Biochemist: The target is a P-II family nitrogen regulator: MKKLECIIRPFKLEDVKEGLDSLGIQGMTVTEVKGFGRQRGHTELYRGSEYAIEFLPKLKIEIVVPDDILDEAVEVILQAANTGKIGDGKIFVIPVEEAIRIRTGERGDEAL

The starting binder is a nanobody: EVQLVESGGGLVQAGGSLRLSCVASGINIDRRYTAWYRQPPGNERDWVATILRGMTNYADSVKGRFTVSRDNAKNTLYLQMNSLEPEDTATYYCWDWRSRIWGQGTLVTVSS

The predicted pose of the binder on its target:
């Protein structure tokens, strides 16, 4: 099994959710984060709020998937989160040793 | 073995149209994240368009002029290029994300 950590533009959340739902992936965690990215040309930093100008709002989506659907899950996120512009984010694929459902004690893919 | 073979390139006048084809073998392109890229002379390879399950995304430079599609019966990806401009001159490649395979490319030259 693999964990997908996806940094995406906030307005792409619903598109990503719909794509993952089409694969039967329903468990996800969303965290509001701020990213400092590689934006070309003019920095989008303003003096109106000095801290807010240095970082841009992003969402971090975390899901864990069985290995046999990993490629489909990544493809769906790539398509759903894409605007074609710098700052679309990244997907990190992380090996997961074990998943355990707290309610039942189920292990591995069954706990997902 | 996975292969992608592009065709349909050639010389065309500005304002003209071409349709590129990419015939796949060794994979079924239905339901895959596939793309067109182009490499202008002396430059890096640039993303042009993606398709997954009928969802399409385009680079800003081609949006409204280019259309990506596929014919599942022929296992073929298409790029319809309209209103061609001299800056569209490039070698065009098709690409399959899952297999990491590129085609060999087809040259498009747009004269003014």
């Amino acid at each position: 099994m693999k964990k997908l950590e996806c940094i995406i533009r906030p307005f792409k959340l619903e598109d990503v959710k719909e794509g993952l739902d089409s694969l039967g992936i329903q468990g996800m965690t969303v965290t509001e984060v701020k990213g400092f990215g590689r934006q070309r040309g003019h920095t989008e930093l303003y003096r109106g709020s000095e801290y807010a100008i240095e970082f841009l709002p992003k969402l971090k989506i975390e899901i864990v998937v069985p290995d046999d659907i990993l490629d489909e899950a990544v493809e769906v996120i790539l398509q759903a989160a894409n605007t074609g512009k710098i700052g679309d984010g990244k997907i990190f694929v992380i090996p997961v040793e074990e998943a355990i459902r707290i309610r039942t004690g189920e292990r591995g893919d069954e706990a997902l | 073995e996975v292969q992608l073979v592009e065709s349909g390139g050639g010389l065309v006048q500005a304002g003209g149209s071409l349709r590129l084809s990419c015939v796949a073998s060794g994979i079924n392109i239905d339901r895959r994240y596939t793309a067109w890229y182009r490499q202008p002379p002396g430059n890096e390879r640039d993303w042009v368009a993606t398709i997954l399950r009928g969802m399409t995304n385009y680079a800003d430079s081609v949006k409204g002029r280019f259309t990506v599609s596929r014919d599942n019966a022929k296992n073929t990806l298409y790029l319809q290029m309209n209103s061609l401009e001299p800056e569209d001159t490039a070698t065009y490649y098709c690409w399959d994300w899952r297999s990491r395979i590129w085609g060999q490319g087809t040259l498009v030259t747009v004269s003014s």

How does it sit?

Structural biologist: Structures and outcomes here all come from prediction, with no binding measured. Numbering runs sequentially along each chain, not by an antibody scheme. The nanobody lies against a target helix, with its Tyr33, Leu52 and Trp97 covering the stretch from Asp71 to Gln79. Its Arg53 and Arg98 form salt bridges with the target's Glu72 and Glu75, while its Thr50, Met55 and Asn57 hydrogen-bond to Gln79. Framework Trp47 rests on the following target loop, at Asn82 and Gly84.

Biochemist: What does Tyr33 to Asn do in CDR1?

Structural biologist: Predicted binding is greatly reduced. The tyrosine packs against the target's Glu75, Leu78 and Gln79, and its backbone hydrogen-bonds to Glu75. With asparagine the model finds no reliable pose, perhaps because a small amide cannot replace that broad ring.

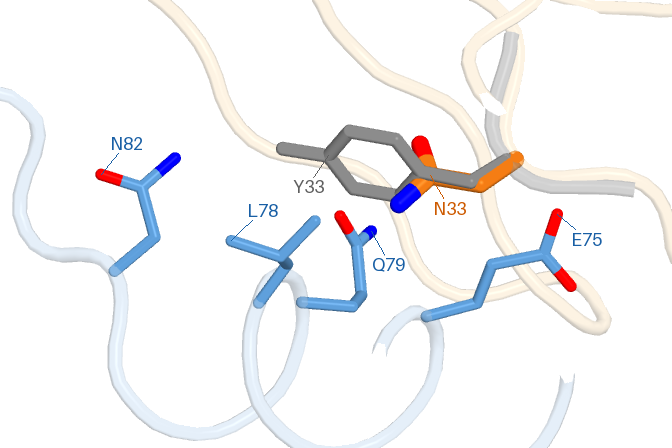
Tyr33 to Asn, overlaid on the earlier pose near Glu75, Leu78 and Gln79, with the old side chain gray, the new orange and target residues blue. Only one of the repeated predictions is pictured each time, with dashes for its possible hydrogen bonds; the text goes by what most predictions agree on, which may be fewer bonds.

Biochemist: And Thr56 to Asn, in CDR2?

Structural biologist: It is predicted to be very damaging. The threonine only grazes the target's Gln79, so its contacts don't explain why the variant cannot be placed with confidence. The starting sequence remains the working design.

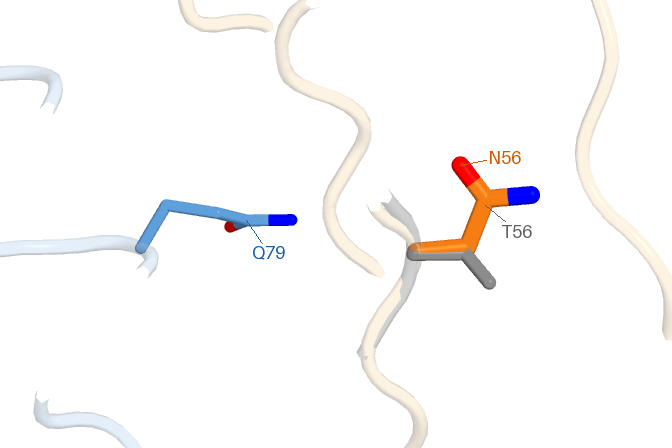
Thr56 to Asn, overlaid on the earlier pose beside the target's Gln79.

Biochemist: What about Tyr33 to Gly, Arg53 to Tyr and Arg98 to Leu together?

Structural biologist: Predicted affinity decreases sharply, and no dependable pose emerges. The ring goes, along with the positive charges that pair with the target's Glu72 and Glu75. Any of these losses could be responsible.

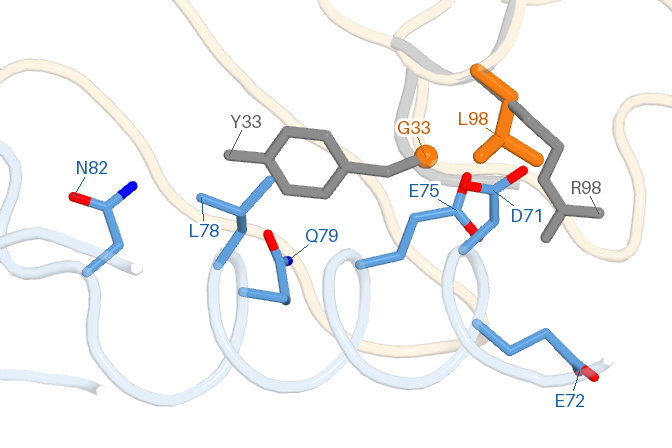
Tyr33 to Gly and Arg98 to Leu, overlaid near the target's Asp71, Glu75 and Leu78.

Biochemist: The target's helix is acidic. How does Tyr33 to Arg fare?

Structural biologist: By the model, it is much less likely to bind, and its placement is uncertain. Arginine could in principle pair with Glu75, but a flexible, charged chain is probably a poor stand-in for a ring lying against Leu78.

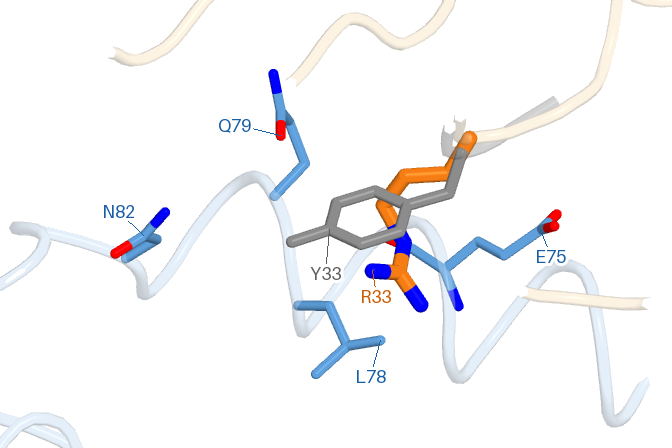
Tyr33 to Arg, overlaid near the target's Glu75, Leu78 and Gln79.

Biochemist: Take Asn57 to Gln, Trp97 to Lys and Arg98 to Tyr.

Structural biologist: Predicted binding falls steeply, leaving no trustworthy pose. In the working design, Asn57 bonds to the backbone of the target's Gln79, and Trp97 in CDR3 covers Asp71, Val74, Glu75 and Leu78. Lysine lacks that flat surface, but the three effects are entangled.

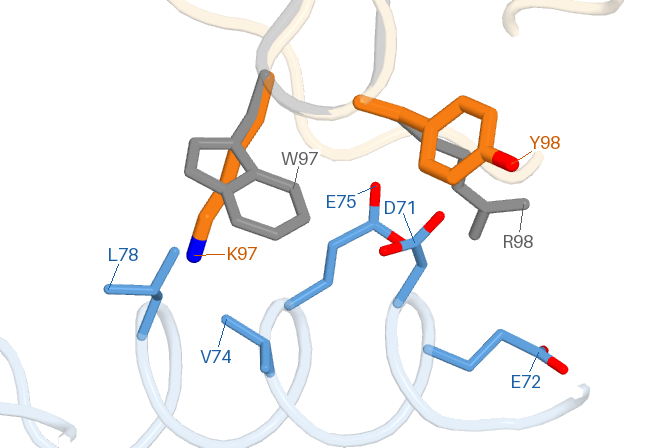
Trp97 to Lys and Arg98 to Tyr, overlaid near the target's Asp71, Val74, Glu75 and Leu78.

Biochemist: And Arg98 to Tyr alone?

Structural biologist: That is enough for a large decrease in predicted affinity. The arginine lies against the target's Asp71 and pairs with Glu75, whereas the tyrosine variant has no settled pose. This acidic patch seems to need the positive charge, which leucine also lacks.

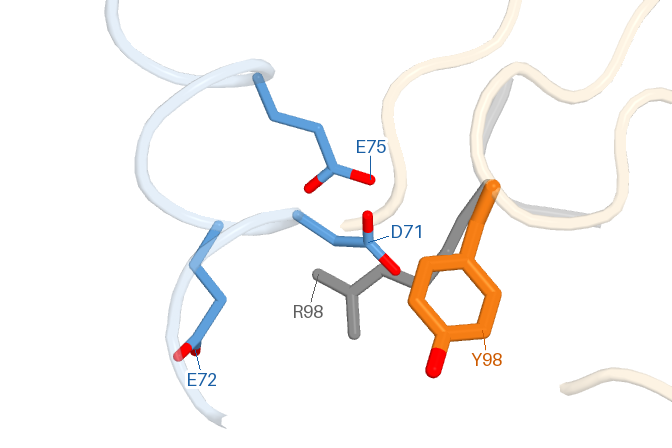
Arg98 to Tyr beside the target's Asp71, Glu72 and Glu75.

Biochemist: What of Leu52 to Lys, Arg53 to Lys and Trp97 to Tyr?

Structural biologist: The combination is predicted to be highly damaging, with no convincing complex. Position 53 stays positive and 97 aromatic, though the ring shrinks. Position 52 gains a charge where leucine meets the target's Glu75, Val76 and Gln79. No one substitution can be blamed.

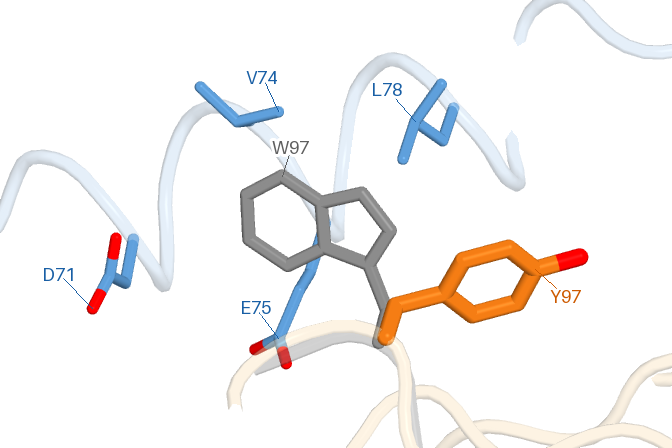
Trp97 to Tyr, overlaid near the target's Asp71, Val74, Glu75 and Leu78.

Biochemist: How about just Leu52 to Ser?

Structural biologist: Predicted binding is much reduced, and the model cannot settle on a pose. Serine is short and polar, so it presumably leaves the target's Val76 uncovered. Together with the lysine variant, this suggests a need for nonpolar bulk.

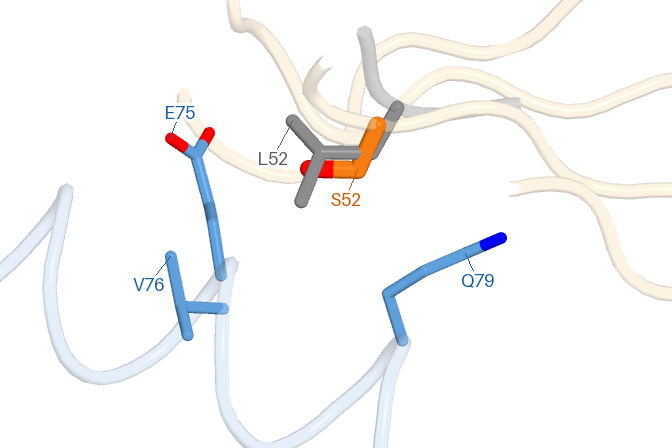
Leu52 to Ser beside the target's Glu75, Val76 and Gln79.

Biochemist: And Met55 to Phe?

Structural biologist: The model rates it far less likely to bind and gives no firm placement. Methionine packs against the target's Gln79 and hydrogen-bonds to it through its own backbone. A rigid ring may not fit where the flexible chain does.

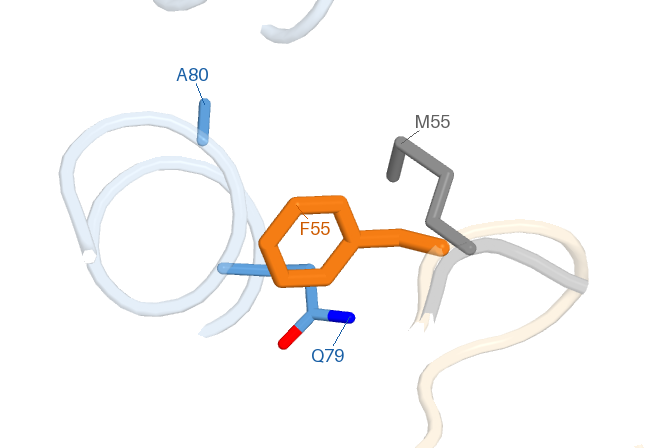
Met55 to Phe, overlaid near the target's Gln79 and Ala80.

Biochemist: What happens with Asn57 to His?

Structural biologist: Predicted affinity drops a long way, and the pose becomes unreliable. Histidine can form hydrogen bonds, but reaching the backbone of the target's Gln79 may depend on the length and shape of asparagine's amide.

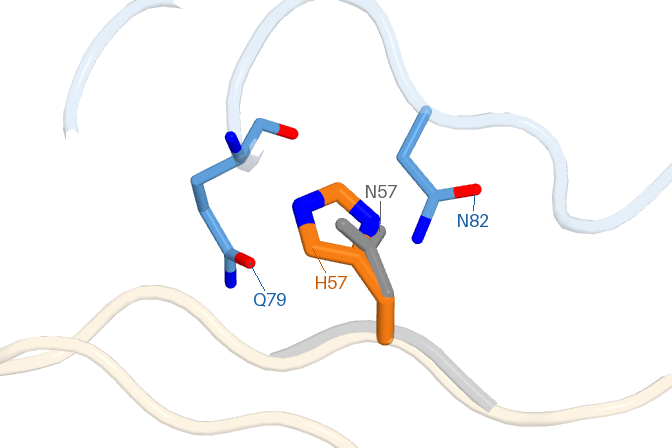
Asn57 to His, overlaid near the target's Gln79 and Asn82.

Biochemist: Consider Arg32 to Tyr, Tyr33 to Pro and Arg53 to Thr.

Structural biologist: Together they are predicted to be severely damaging, with no credible pose. Arg32 only brushes the target's Glu75. Proline removes both the aromatic ring and the backbone NH at 33, and threonine cannot form the salt bridge to Glu72, so there are several possible causes.

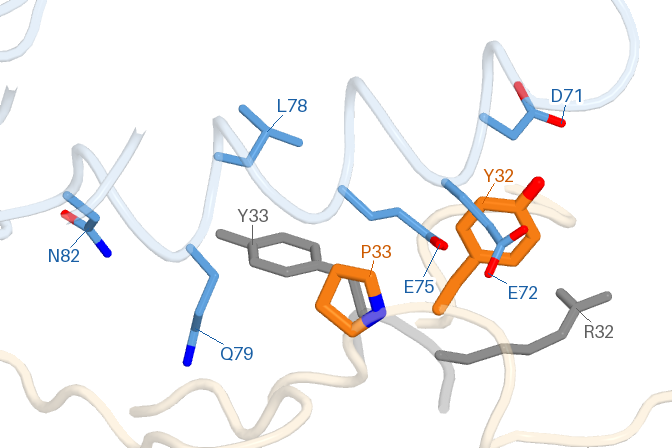
Arg32 to Tyr and Tyr33 to Pro, overlaid near the target's Glu72, Glu75 and Leu78.

Biochemist: And Arg32 to Leu, Tyr33 to His and Ile51 to Val?

Structural biologist: Predicted binding is strongly reduced, and the placement is unresolved. The binder's Arg32 and Ile51 make only marginal contact, with Glu75 and Gln79 respectively. That makes Tyr33 the natural suspect, though this variant doesn't isolate it.

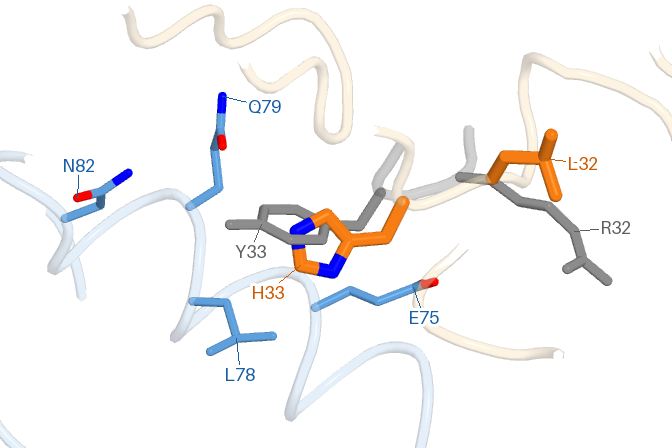
Arg32 to Leu and Tyr33 to His, overlaid near the target's Glu75, Leu78 and Gln79.

Biochemist: What does Tyr33 to Val give?

Structural biologist: A much lower predicted affinity, without a dependable pose. Valine is hydrophobic, but probably too short to span the target's Glu75, Leu78 and Gln79 as tyrosine does.

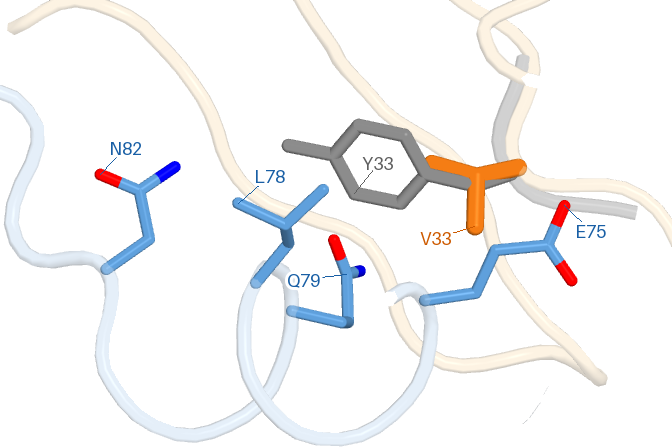
Tyr33 to Val, overlaid near the target's Glu75, Leu78 and Gln79.

Biochemist: How do Ile51 to Leu, Thr56 to Pro and Asn57 to Asp fare?

Structural biologist: This variant is far less likely to bind, by the model, which cannot place it securely. Ile51 and Thr56 only skim the target's Gln79, but proline could distort CDR2, and aspartate lacks the amide donor Asn57 offers to that residue's backbone. Their effects can't be separated.

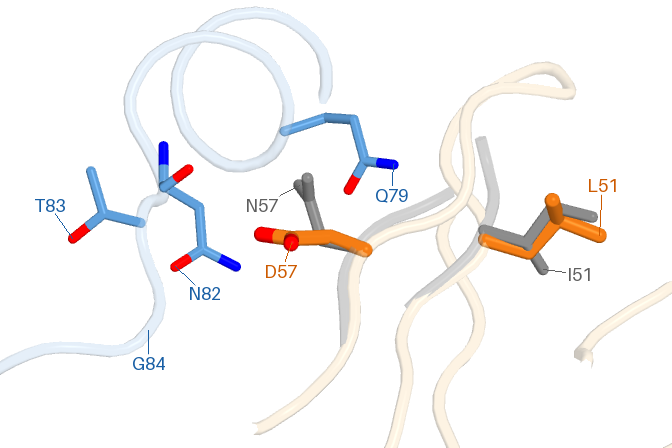
Ile51 to Leu and Asn57 to Asp, overlaid near the target's Gln79, Asn82 and Thr83.

Biochemist: And Tyr33 to His by itself?

Structural biologist: Even alone, it is predicted to be very damaging and yields no clear pose. A smaller, more polar ring apparently cannot reproduce tyrosine's fit against the target's helix.

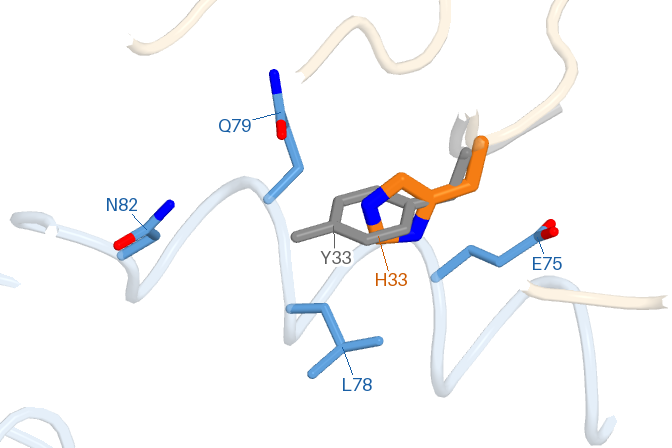
Tyr33 to His, overlaid near the target's Glu75, Leu78 and Gln79.

Biochemist: What about Arg31 to Glu, Tyr33 to Phe and Thr56 to His?

Structural biologist: Predicted binding is greatly reduced, again with an uncertain pose, so the working design stays. Phenylalanine lacks only tyrosine's hydroxyl, but that need not be the cause. Glutamate brings negative charge where Arg31 grazes the target's Glu75, and Thr56, near Gln79, is already sensitive to asparagine.

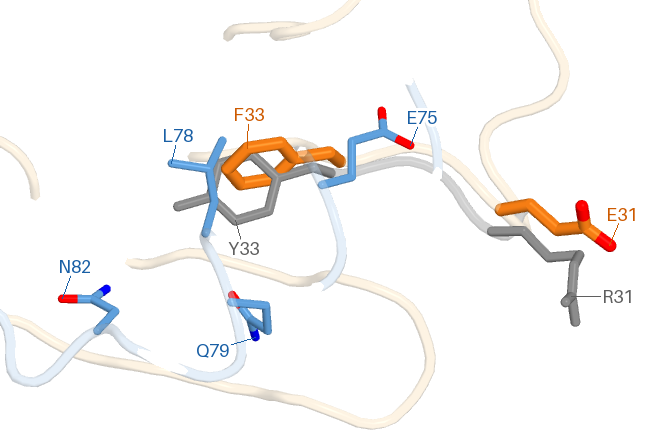
Arg31 to Glu and Tyr33 to Phe, overlaid near the target's Glu75, Leu78 and Gln79.

Biochemist: And Ile29 to Leu, Asp30 to Ser and Arg100 to Asn?

Structural biologist: Predicted binding is improved, and this becomes the working design. None of these CDR1 and CDR3 positions touches the target steadily, before or after. Elsewhere, the binder's Trp47 gains contact with Thr83, and its Asn57 switches its hydrogen bond from the backbone of Gln79 to that of Asn82. The effect may be indirect, through loop shape, and no single substitution can be credited.

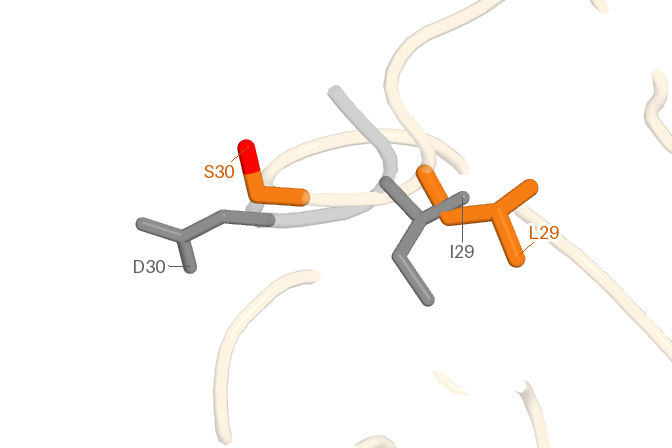
Ile29 to Leu and Asp30 to Ser, with no target residue close enough to draw.

Biochemist: On that background, what does Thr50 to Ser do?

Structural biologist: Predicted affinity increases, and the substitution is kept. Serine preserves this CDR2 position's hydrogen bond to the target's Gln79. The binder's Asn57 regains the Gln79 backbone while keeping Asn82, and its Arg98 now also packs against Glu75. Dropping a methyl group may let the surfaces settle together.

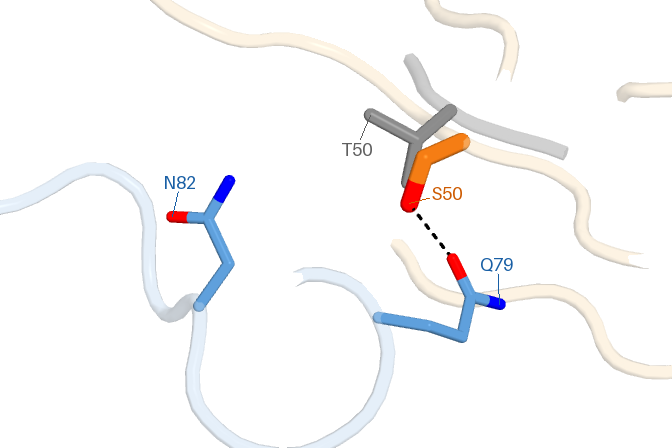
Thr50 to Ser beside the target's Gln79 and Asn82.

Biochemist: Which design is best overall?

Structural biologist: That one, carrying Ile29 to Leu, Asp30 to Ser, Thr50 to Ser and Arg100 to Asn: EVQLVESGGGLVQAGGSLRLSCVASGINLSRRYTAWYRQPPGNERDWVASILRGMTNYADSVKGRFTVSRDNAKNTLYLQMNSLEPEDTATYYCWDWRSNIWGQGTLVTVSS

Its predicted binding is greatly improved over the start. The interface is modelled with confidence and includes a salt bridge from framework Asp60 to the target's Lys85.

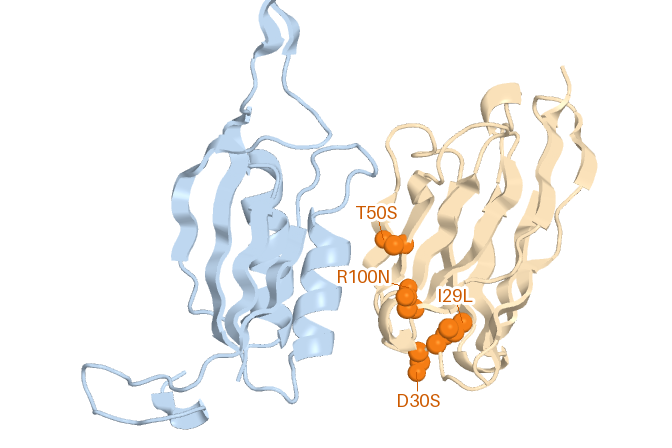
The whole final complex, target pale blue and binder pale orange, with side chains that differ from the start as orange spheres.

Biochemist: So what does this target want from a binder?

Structural biologist: The predictions favor broad rings and nonpolar bulk against its helix: the binder's Tyr33 and Trp97 over Glu75 and Leu78, and Leu52 over Val76. They favor positive charge facing Glu75 and Glu72, from Arg98 and Arg53, although positions 53 and 97 change only in combinations. Around the target's Gln79, they favor a small hydroxyl at 50, flexible methionine at 55 and asparagine at 57, while Trp47 and Asp60 hold the adjoining target loop. They argue against replacing Tyr33 or Thr56, making 52 polar, putting rings at 55 or 57, and removing the charge at 98. The predicted gains come from keeping that core, trimming position 50 and changing residues outside the contact surface.